Biochemist: The target is an ester cyclase from Sphingobacterium sp. 18053, possibly a single domain of it: MKSNKNIVTDFVNEIWNEKKITNIQRYLTDEFVDHSLPTGMPKNWEGTQKWIMATSVSFQHLTVIEDIISEGDKVFMRISMKLRHTGLWRNYQPTGTEVTTEGYRLFRISNGQITEHWATIDGSKIETAILGSEHRCKV

The starting minibinder is: MSSSSDDEEYESLAKTVKTKLREKRKEFPDISLEELLEAIREAYYKYFDDIDEDIFEEVLEEVKSE

Folding the sequences together gives this model.
Amino acid sequence: MKSNKNIVTDFVNEIWNEKKITNIQRYLTDEFVDHSLPTGMPKNWEGTQKWIMATSVSFQHLTVIEDIISEGDKVFMRISMKLRHTGLWRNYQPTGTEVTTEGYRLFRISNGQITEHWATIDGSKIETAILGSEHRCKV
Amino acid sequence: MSSSSDDEEYESLAKTVKTKLREKRKEFPDISLEELLEAIREAYYKYFDDIDEDIFEEVLEEVKSE
């Protein structure tokens, strides 16, 4: 049986970094709840899958796990996200800007699968970097 | 402003969505075009609040026929 740290690490690597998102149910239960998704999105595994796809639409991205701590049924990680702005995002045309932002994810695990997720990612750092280097691709 | 400038912005945005849909189909070959387009709509939400839904339907029909 994999440790809770390894389960969460494998989820981040396979689903977020390698973008094998059709395998997401290997990690997330049918009853999974993602508390970090925007208001109006389904807070289930389908919503999480859609959010990863939407992130990939706007950015080339790579998550680096900086710290990881496991206690009981919880795994907490501090991450960096390395991004390149390759698609429309909010009101911004793609700028090619590279930025590293930071965040935290908390997971609850039961019987070797993830049942809950919370996160905070520094979106203002992304926006500040884009505003400082915005390019116009409009004809 | 209603004439050729609006048509050019419509065509440019349609081309942008179409190009991105083709790119994401390659990146996510097991996901339907409809689902990929919904991810694009979610990512591009602010851009499309002021744009007719016809862009998405036109793009979907064109890419499906390829």

Structural biologist: Every structure and outcome here is a computer prediction, and none has been measured.

Biochemist: The first trial is Y44F, in the binder's second helix. What does the tyrosine touch?

Structural biologist: It rests against target V57 and L88. With the swap, predicted binding is much weaker, and the model cannot place the binder reliably. Phenylalanine keeps the ring, which suggests the hydroxyl matters, though the starting contacts don't show why.

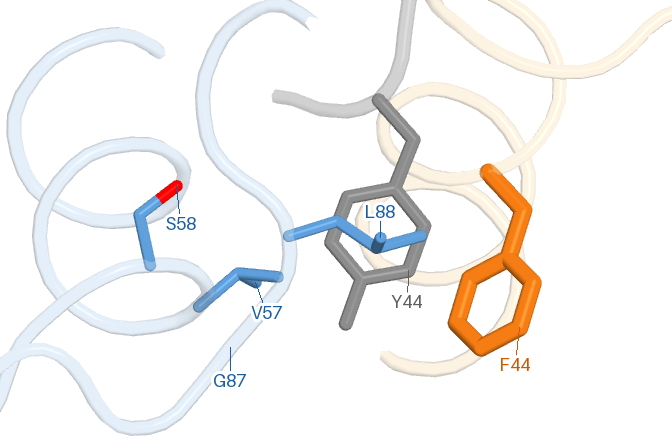
Y44F near target V57, S58, G87 and L88, with the old side chain gray, the new one orange and target residues blue. Only one of the repeated predictions is pictured each time, with dashes for its possible hydrogen bonds; some don't hold up in repeat predictions, and the text doesn't count them.

Biochemist: What about F28E, in the loop after the first helix?

Structural biologist: F28 nestles among target K19, I21, M53 and S56. The modelled interaction gets far weaker, leaving no dependable pose. A charged carboxylate is probably a poor substitute for an aromatic ring against isoleucine and methionine, even with a lysine nearby.

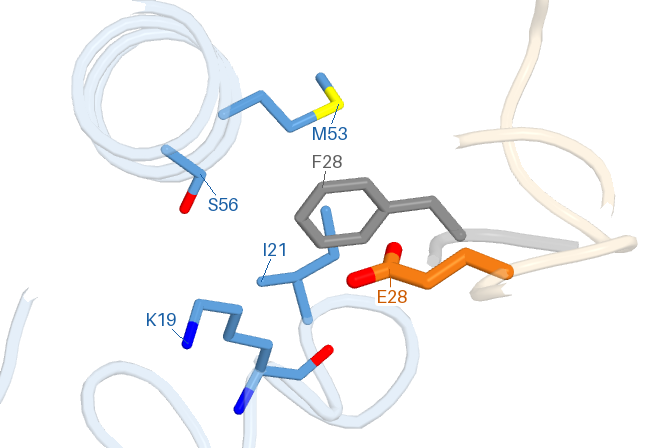
F28E, laid onto the parent's pose, with target K19, I21, M53 and S56.

Biochemist: And A43V, in the second helix?

Structural biologist: The alanine meets target A54 and V57. This swap is predicted to strengthen binding, so it becomes the parent, the design that new swaps build on. Valine keeps those neighbors and reaches target L88, plausibly filling spare hydrophobic space. Binder K46 also gains a hydrogen bond to target N91, while some packing elsewhere is lost.

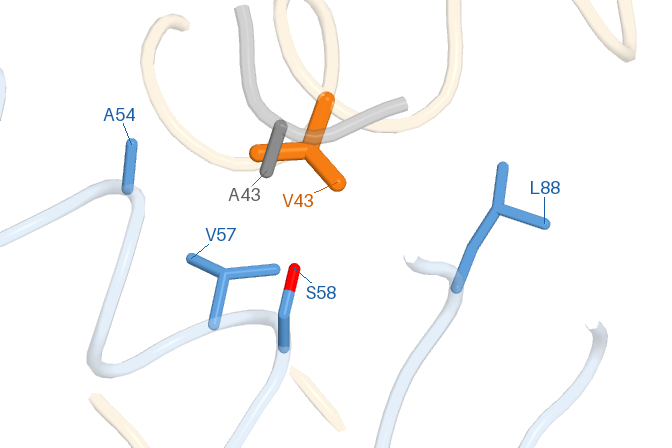
A43V with target A54, V57, S58 and L88.

Biochemist: How do E35D and A39T fare together?

Structural biologist: Both sit in the second helix, where E35 lies against target M53 and A39 only grazes target M53 and V57. Predicted binding is about the same, and the parent stays. T39 settles against target M53 and A54, while the shorter D35 has no lasting contact. Gains and losses may cancel, but this trial cannot separate the swaps.

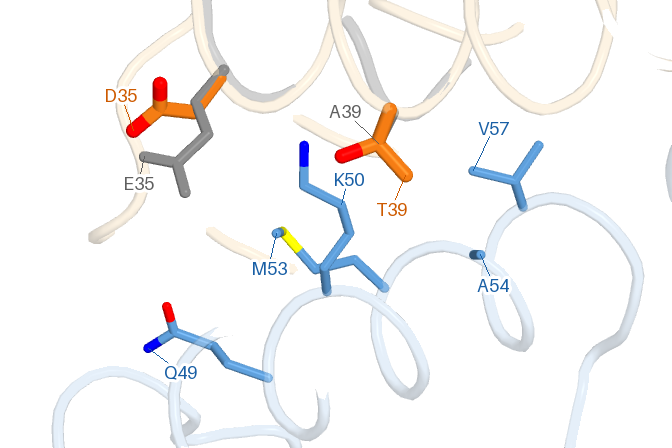
E35D and A39T with target Q49, K50, M53, A54 and V57.

Biochemist: What happens with Y44V?

Structural biologist: In this parent, Y44 touches target V57 and L88 and hydrogen-bonds to the L88 backbone. The variant is predicted to bind far more weakly, with no trustworthy placement. Since phenylalanine also fares badly, hydrophobicity alone seems insufficient; the site may need tyrosine's reach and polar tip.

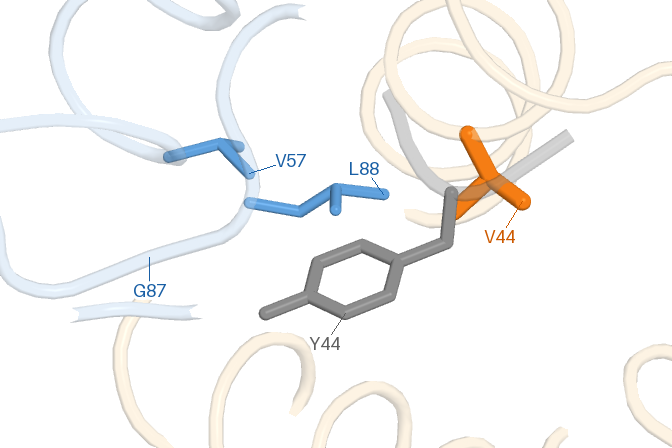
Y44V with target V57, G87 and L88.

Biochemist: Next is E27L, at the end of the first helix.

Structural biologist: E27 lies against target K19, its salt-bridge partner in the starting design. Predicted binding is much weaker, and the binder's position becomes uncertain. Leucine could touch the lysine's carbon chain but cannot complement its charge, which is the likely problem.

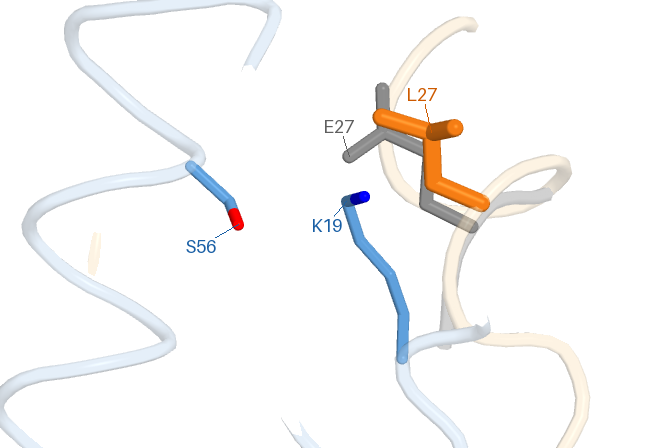
E27L with target K19 and S56.

Biochemist: What about pairing I31V with A39V?

Structural biologist: I31, in the loop, contacts target I21 and T22, while A39 just brushes target M53 and V57. The modelled interaction gets stronger, and both swaps enter the parent. V31 now meets target M53, and V39 lies against M53 and A54. Closer hydrophobic packing around that methionine is a reasonable explanation, though neither swap can take the credit alone.

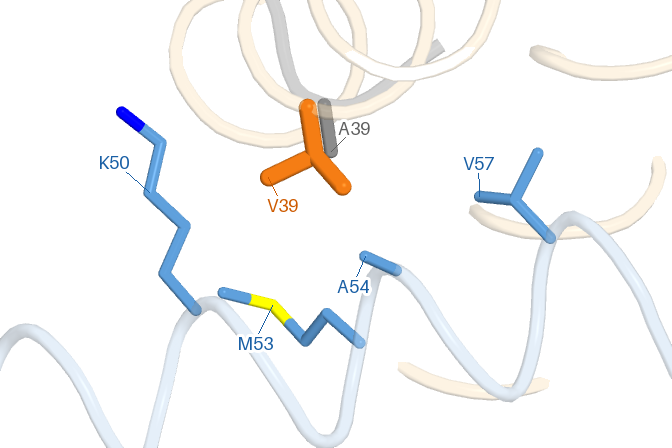
A39V with target K50, M53, A54 and V57.

Biochemist: And E35L?

Structural biologist: E35 has no persistent target contact in this parent. Predicted binding is essentially unchanged, so the swap is left behind. Leucine does reach target K50 and M53, but packing at this apparently peripheral spot seems to add little.

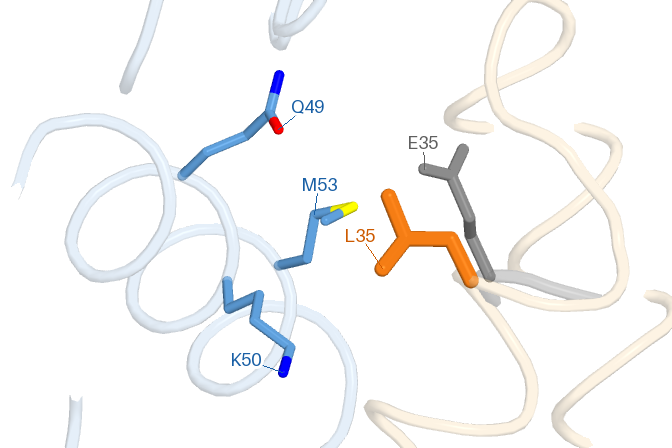
E35L with target Q49, K50 and M53.

Biochemist: What does E23K do, in the first helix?

Structural biologist: E23 makes no sustained contact with the target. The swap is predicted to weaken binding sharply. The lysine makes none either, so contacts don't explain this. Reversing the charge might disturb longer-range electrostatics or the binder's own helix.

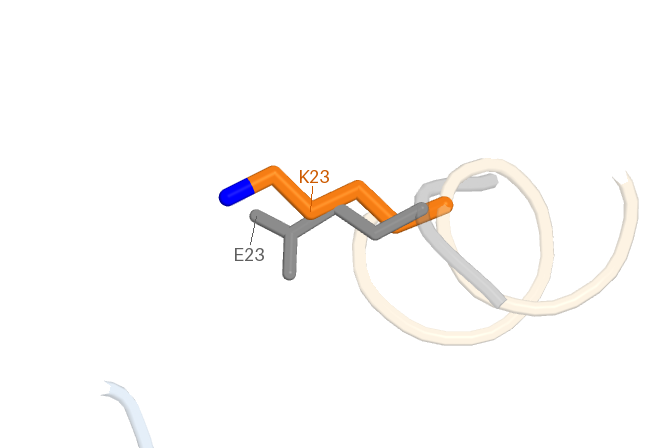
E23K, with no target residue close enough to draw.

Biochemist: And T16S, earlier in that helix?

Structural biologist: T16 touches target L88 in the starting design, but no longer does in this parent. The variant is predicted to bind more tightly and becomes the parent. Serine also stays clear of the target. However, binder Y47 gains packing with target Y92 and Q93, and binder F48 with L88, while Y44 loses its hydrogen bond. The effect looks indirect, perhaps a small adjustment between the helices.

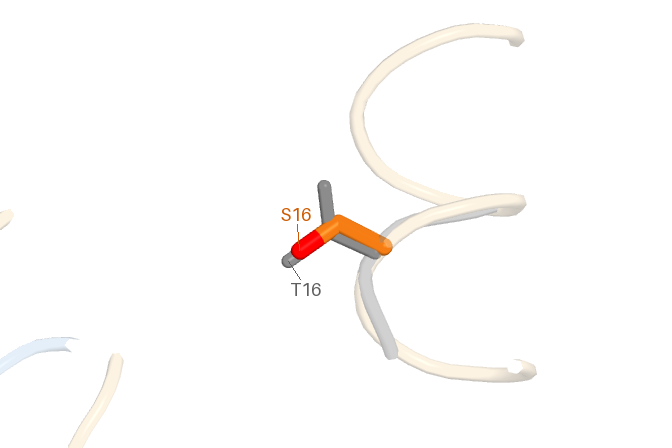
T16S, with no target residue near enough to show.

Biochemist: How about K24H, also in the first helix?

Structural biologist: K24 lies along target V57 and hydrogen-bonds to the backbone of target S56. The modelled interaction gets weaker, so lysine stays. Histidine bonds to the target's M53 backbone instead and touches M53, S56 and V57, while binder V43 loses target L88. The shorter, rigid side chain may seat the binder less well.

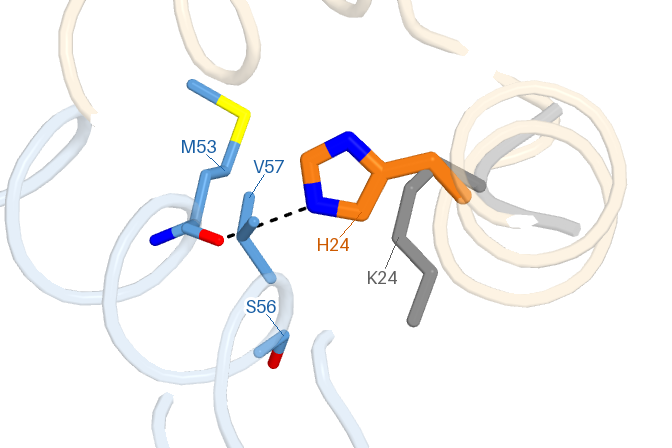
K24H with target M53, S56 and V57.

Biochemist: What comes of D30E, in the loop between the helices?

Structural biologist: D30 leans on target T22. Predicted binding barely moves, and the parent is kept. Glutamate holds that contact and adds a hydrogen bond to T22, but such a bond, if exposed, may merely replace one to water.

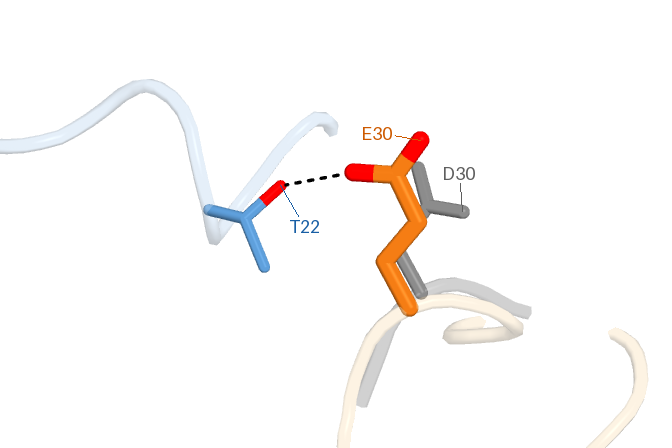
D30E with target T22.

Biochemist: And D49G, just past the second helix?

Structural biologist: Binder D49 has no regular partner on the target. Predicted binding stays level, so aspartate remains. Glycine has no partner either, suggesting that this side chain contributes little to the interface.

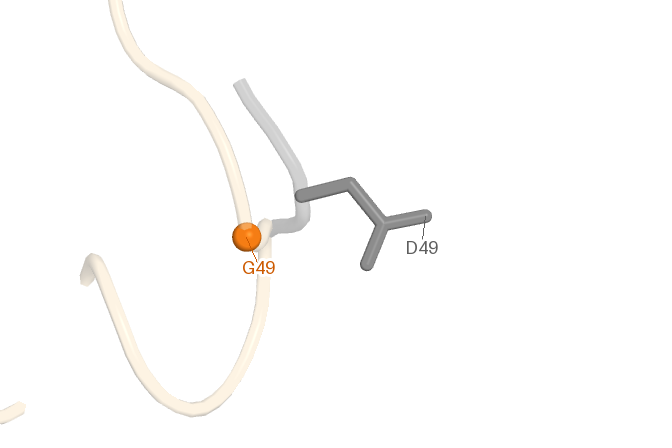
D49G, with no target residue within drawing range.

Biochemist: What about E35Q?

Structural biologist: In the current parent, E35 touches target M53. The modelled interaction is about as strong as before, and the swap is not kept. Glutamine retains M53 and hydrogen-bonds to target Q49. Neither that bond nor the lost charge appears to count for much.

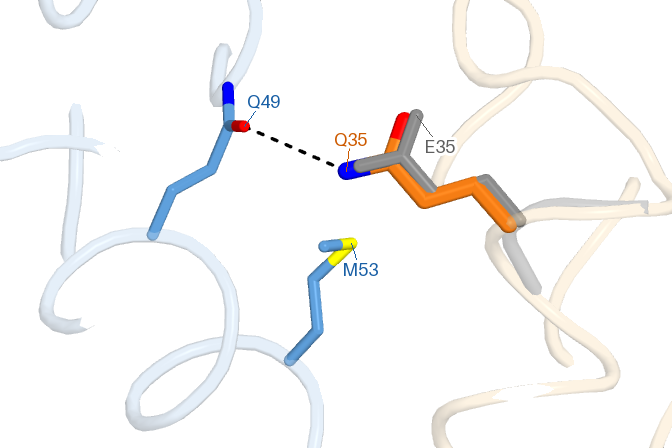
E35Q with target Q49 and M53.

Biochemist: How does E27K fare?

Structural biologist: Here E27 rests against target K19 and forms a salt bridge with it. The variant is predicted to bind much more weakly, and the model finds no convincing arrangement. Two lysines would repel, but neutral leucine does badly too, so losing the acid is probably the shared cause.

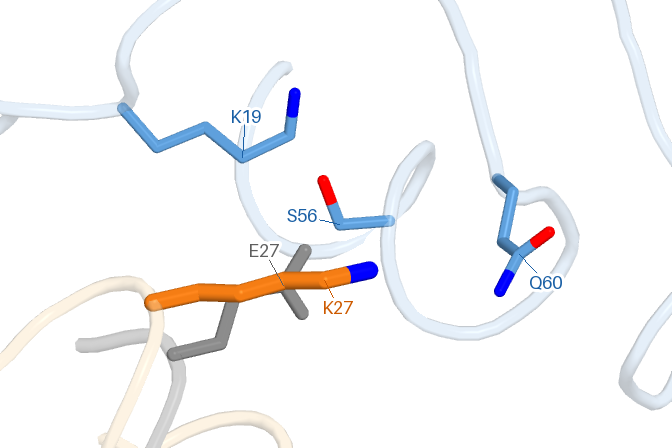
E27K with target K19, S56 and Q60.

Biochemist: And D30S?

Structural biologist: The aspartate sits against target T22. There is no real change in predicted binding, so the parent stands. Serine keeps the contact. Together with the glutamate result, this suggests that neither length nor charge is critical here.

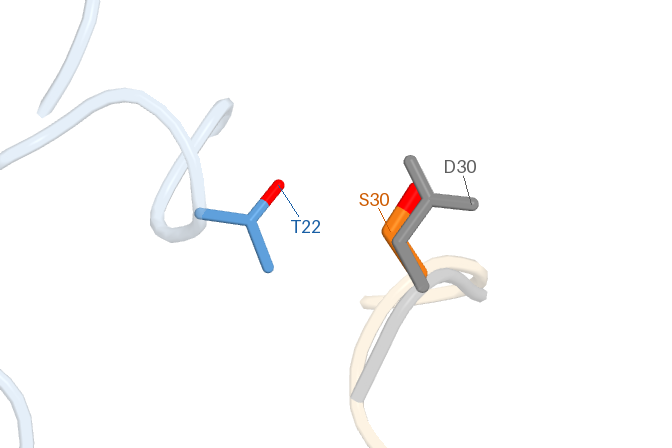
D30S with target T22.

Biochemist: What happens with E35H?

Structural biologist: Again the glutamate starts against target M53. Predicted binding holds steady, and E35 stays. Histidine also touches M53, and binder E38 gains a salt bridge to target K50 without evident benefit. Position 35 seems to accept quite varied chemistry.

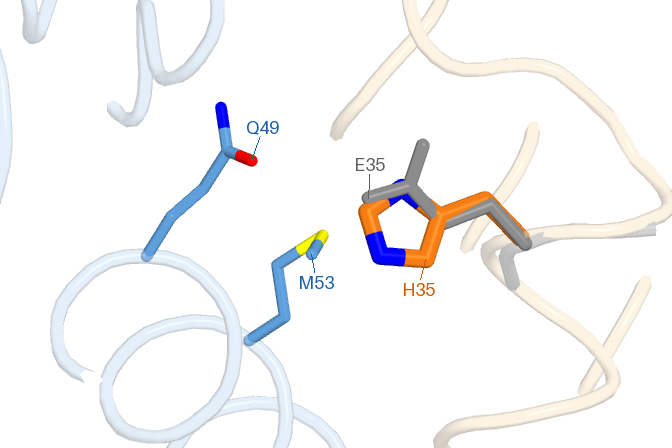
E35H with target Q49 and M53.

Biochemist: What about K24R?

Structural biologist: The lysine bonds to the target's S56 backbone and lies along V57. This swap is predicted to weaken binding greatly and is dropped. Arginine keeps both interactions, but binder K20 and I40 lose their packing with target V57, and Y47 loses target Y92. Its bulky head may displace its neighbors. As with histidine, lysine's slender shape seems hard to replace.

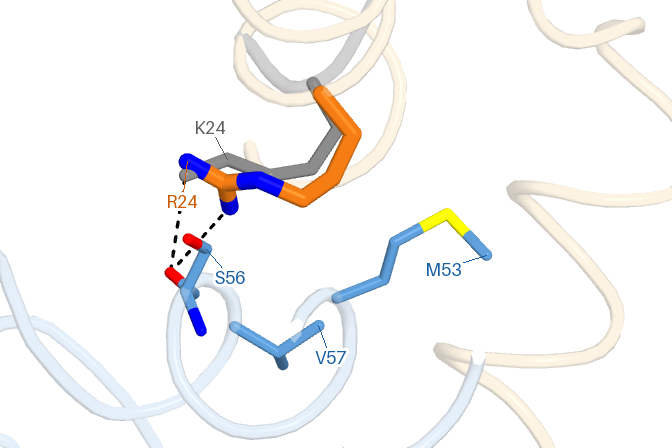
K24R with target M53, S56 and V57.

Biochemist: And V43L?

Structural biologist: V43 fits among target A54, V57 and L88. Predicted binding is weaker, so valine remains. Leucine keeps A54 and V57 but loses L88, and binder Y47 gives up its packing with target L88 and Y92 and its hydrogen bond to Q93. Alanine seems too small for this space and leucine too long.

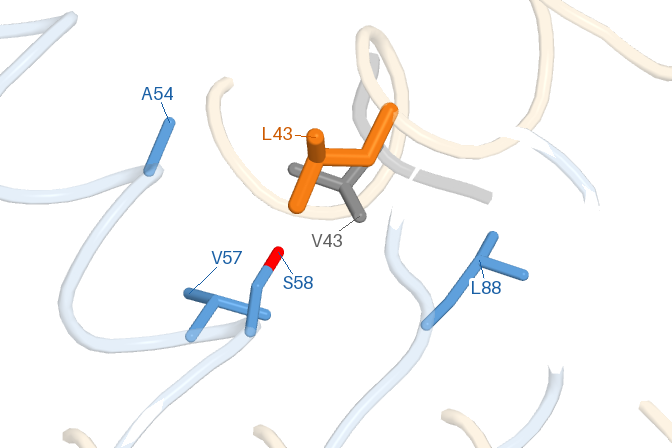
V43L with target A54, V57, S58 and L88.

Biochemist: Which design comes out best overall?

Structural biologist: The one carrying T16S, I31V, A39V and A43V. It has a confidently modelled interface and is predicted to bind far more tightly than the start. Its sequence is: MSSSSDDEEYESLAKSVKTKLREKRKEFPDVSLEELLEVIREVYYKYFDDIDEDIFEEVLEEVKSE

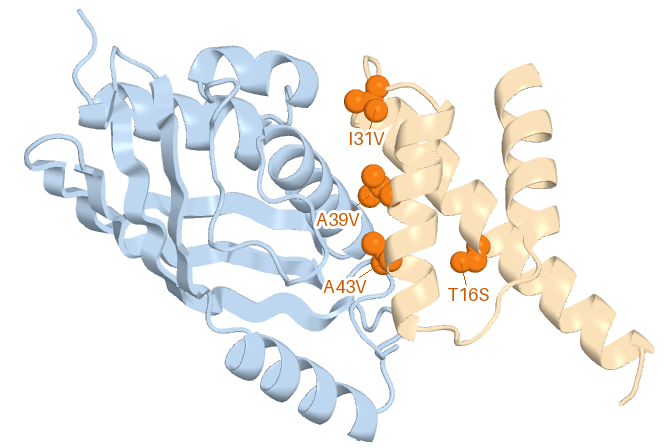
The whole final complex, with the target pale blue, the binder pale orange and side chains that differ from the start as orange spheres.

Biochemist: So what does this target want from a binder?

Structural biologist: The predictions favor compact hydrophobic side chains against target M53, A54, V57 and L88. That means valine at binder position 43, with the valines at 31 and 39 supported as a pair. They also favor the F28 ring beside target I21 and M53, and tyrosine at 44 beside L88. Binder I40, Y47 and F48 extend the packing, although no trial changes them.

Among polar residues, the predictions favor an acid at binder position 27 facing target K19, and lysine at 24 reaching the target's S56 backbone. Binder K20, also untested, bonds to the backbone of target V57 and T86. Away from direct contact, serine is preferred to threonine at binder position 16, and glutamate to lysine at 23.

The changes to avoid, on these predictions, are removing the acid at 27, putting one at 28, lengthening 43 to leucine, and trusting conservative-looking swaps such as Y44F or K24R. Binder positions 30, 35 and 49 tolerate the swaps tried, but added contacts at 30 and 35 bring no predicted gain.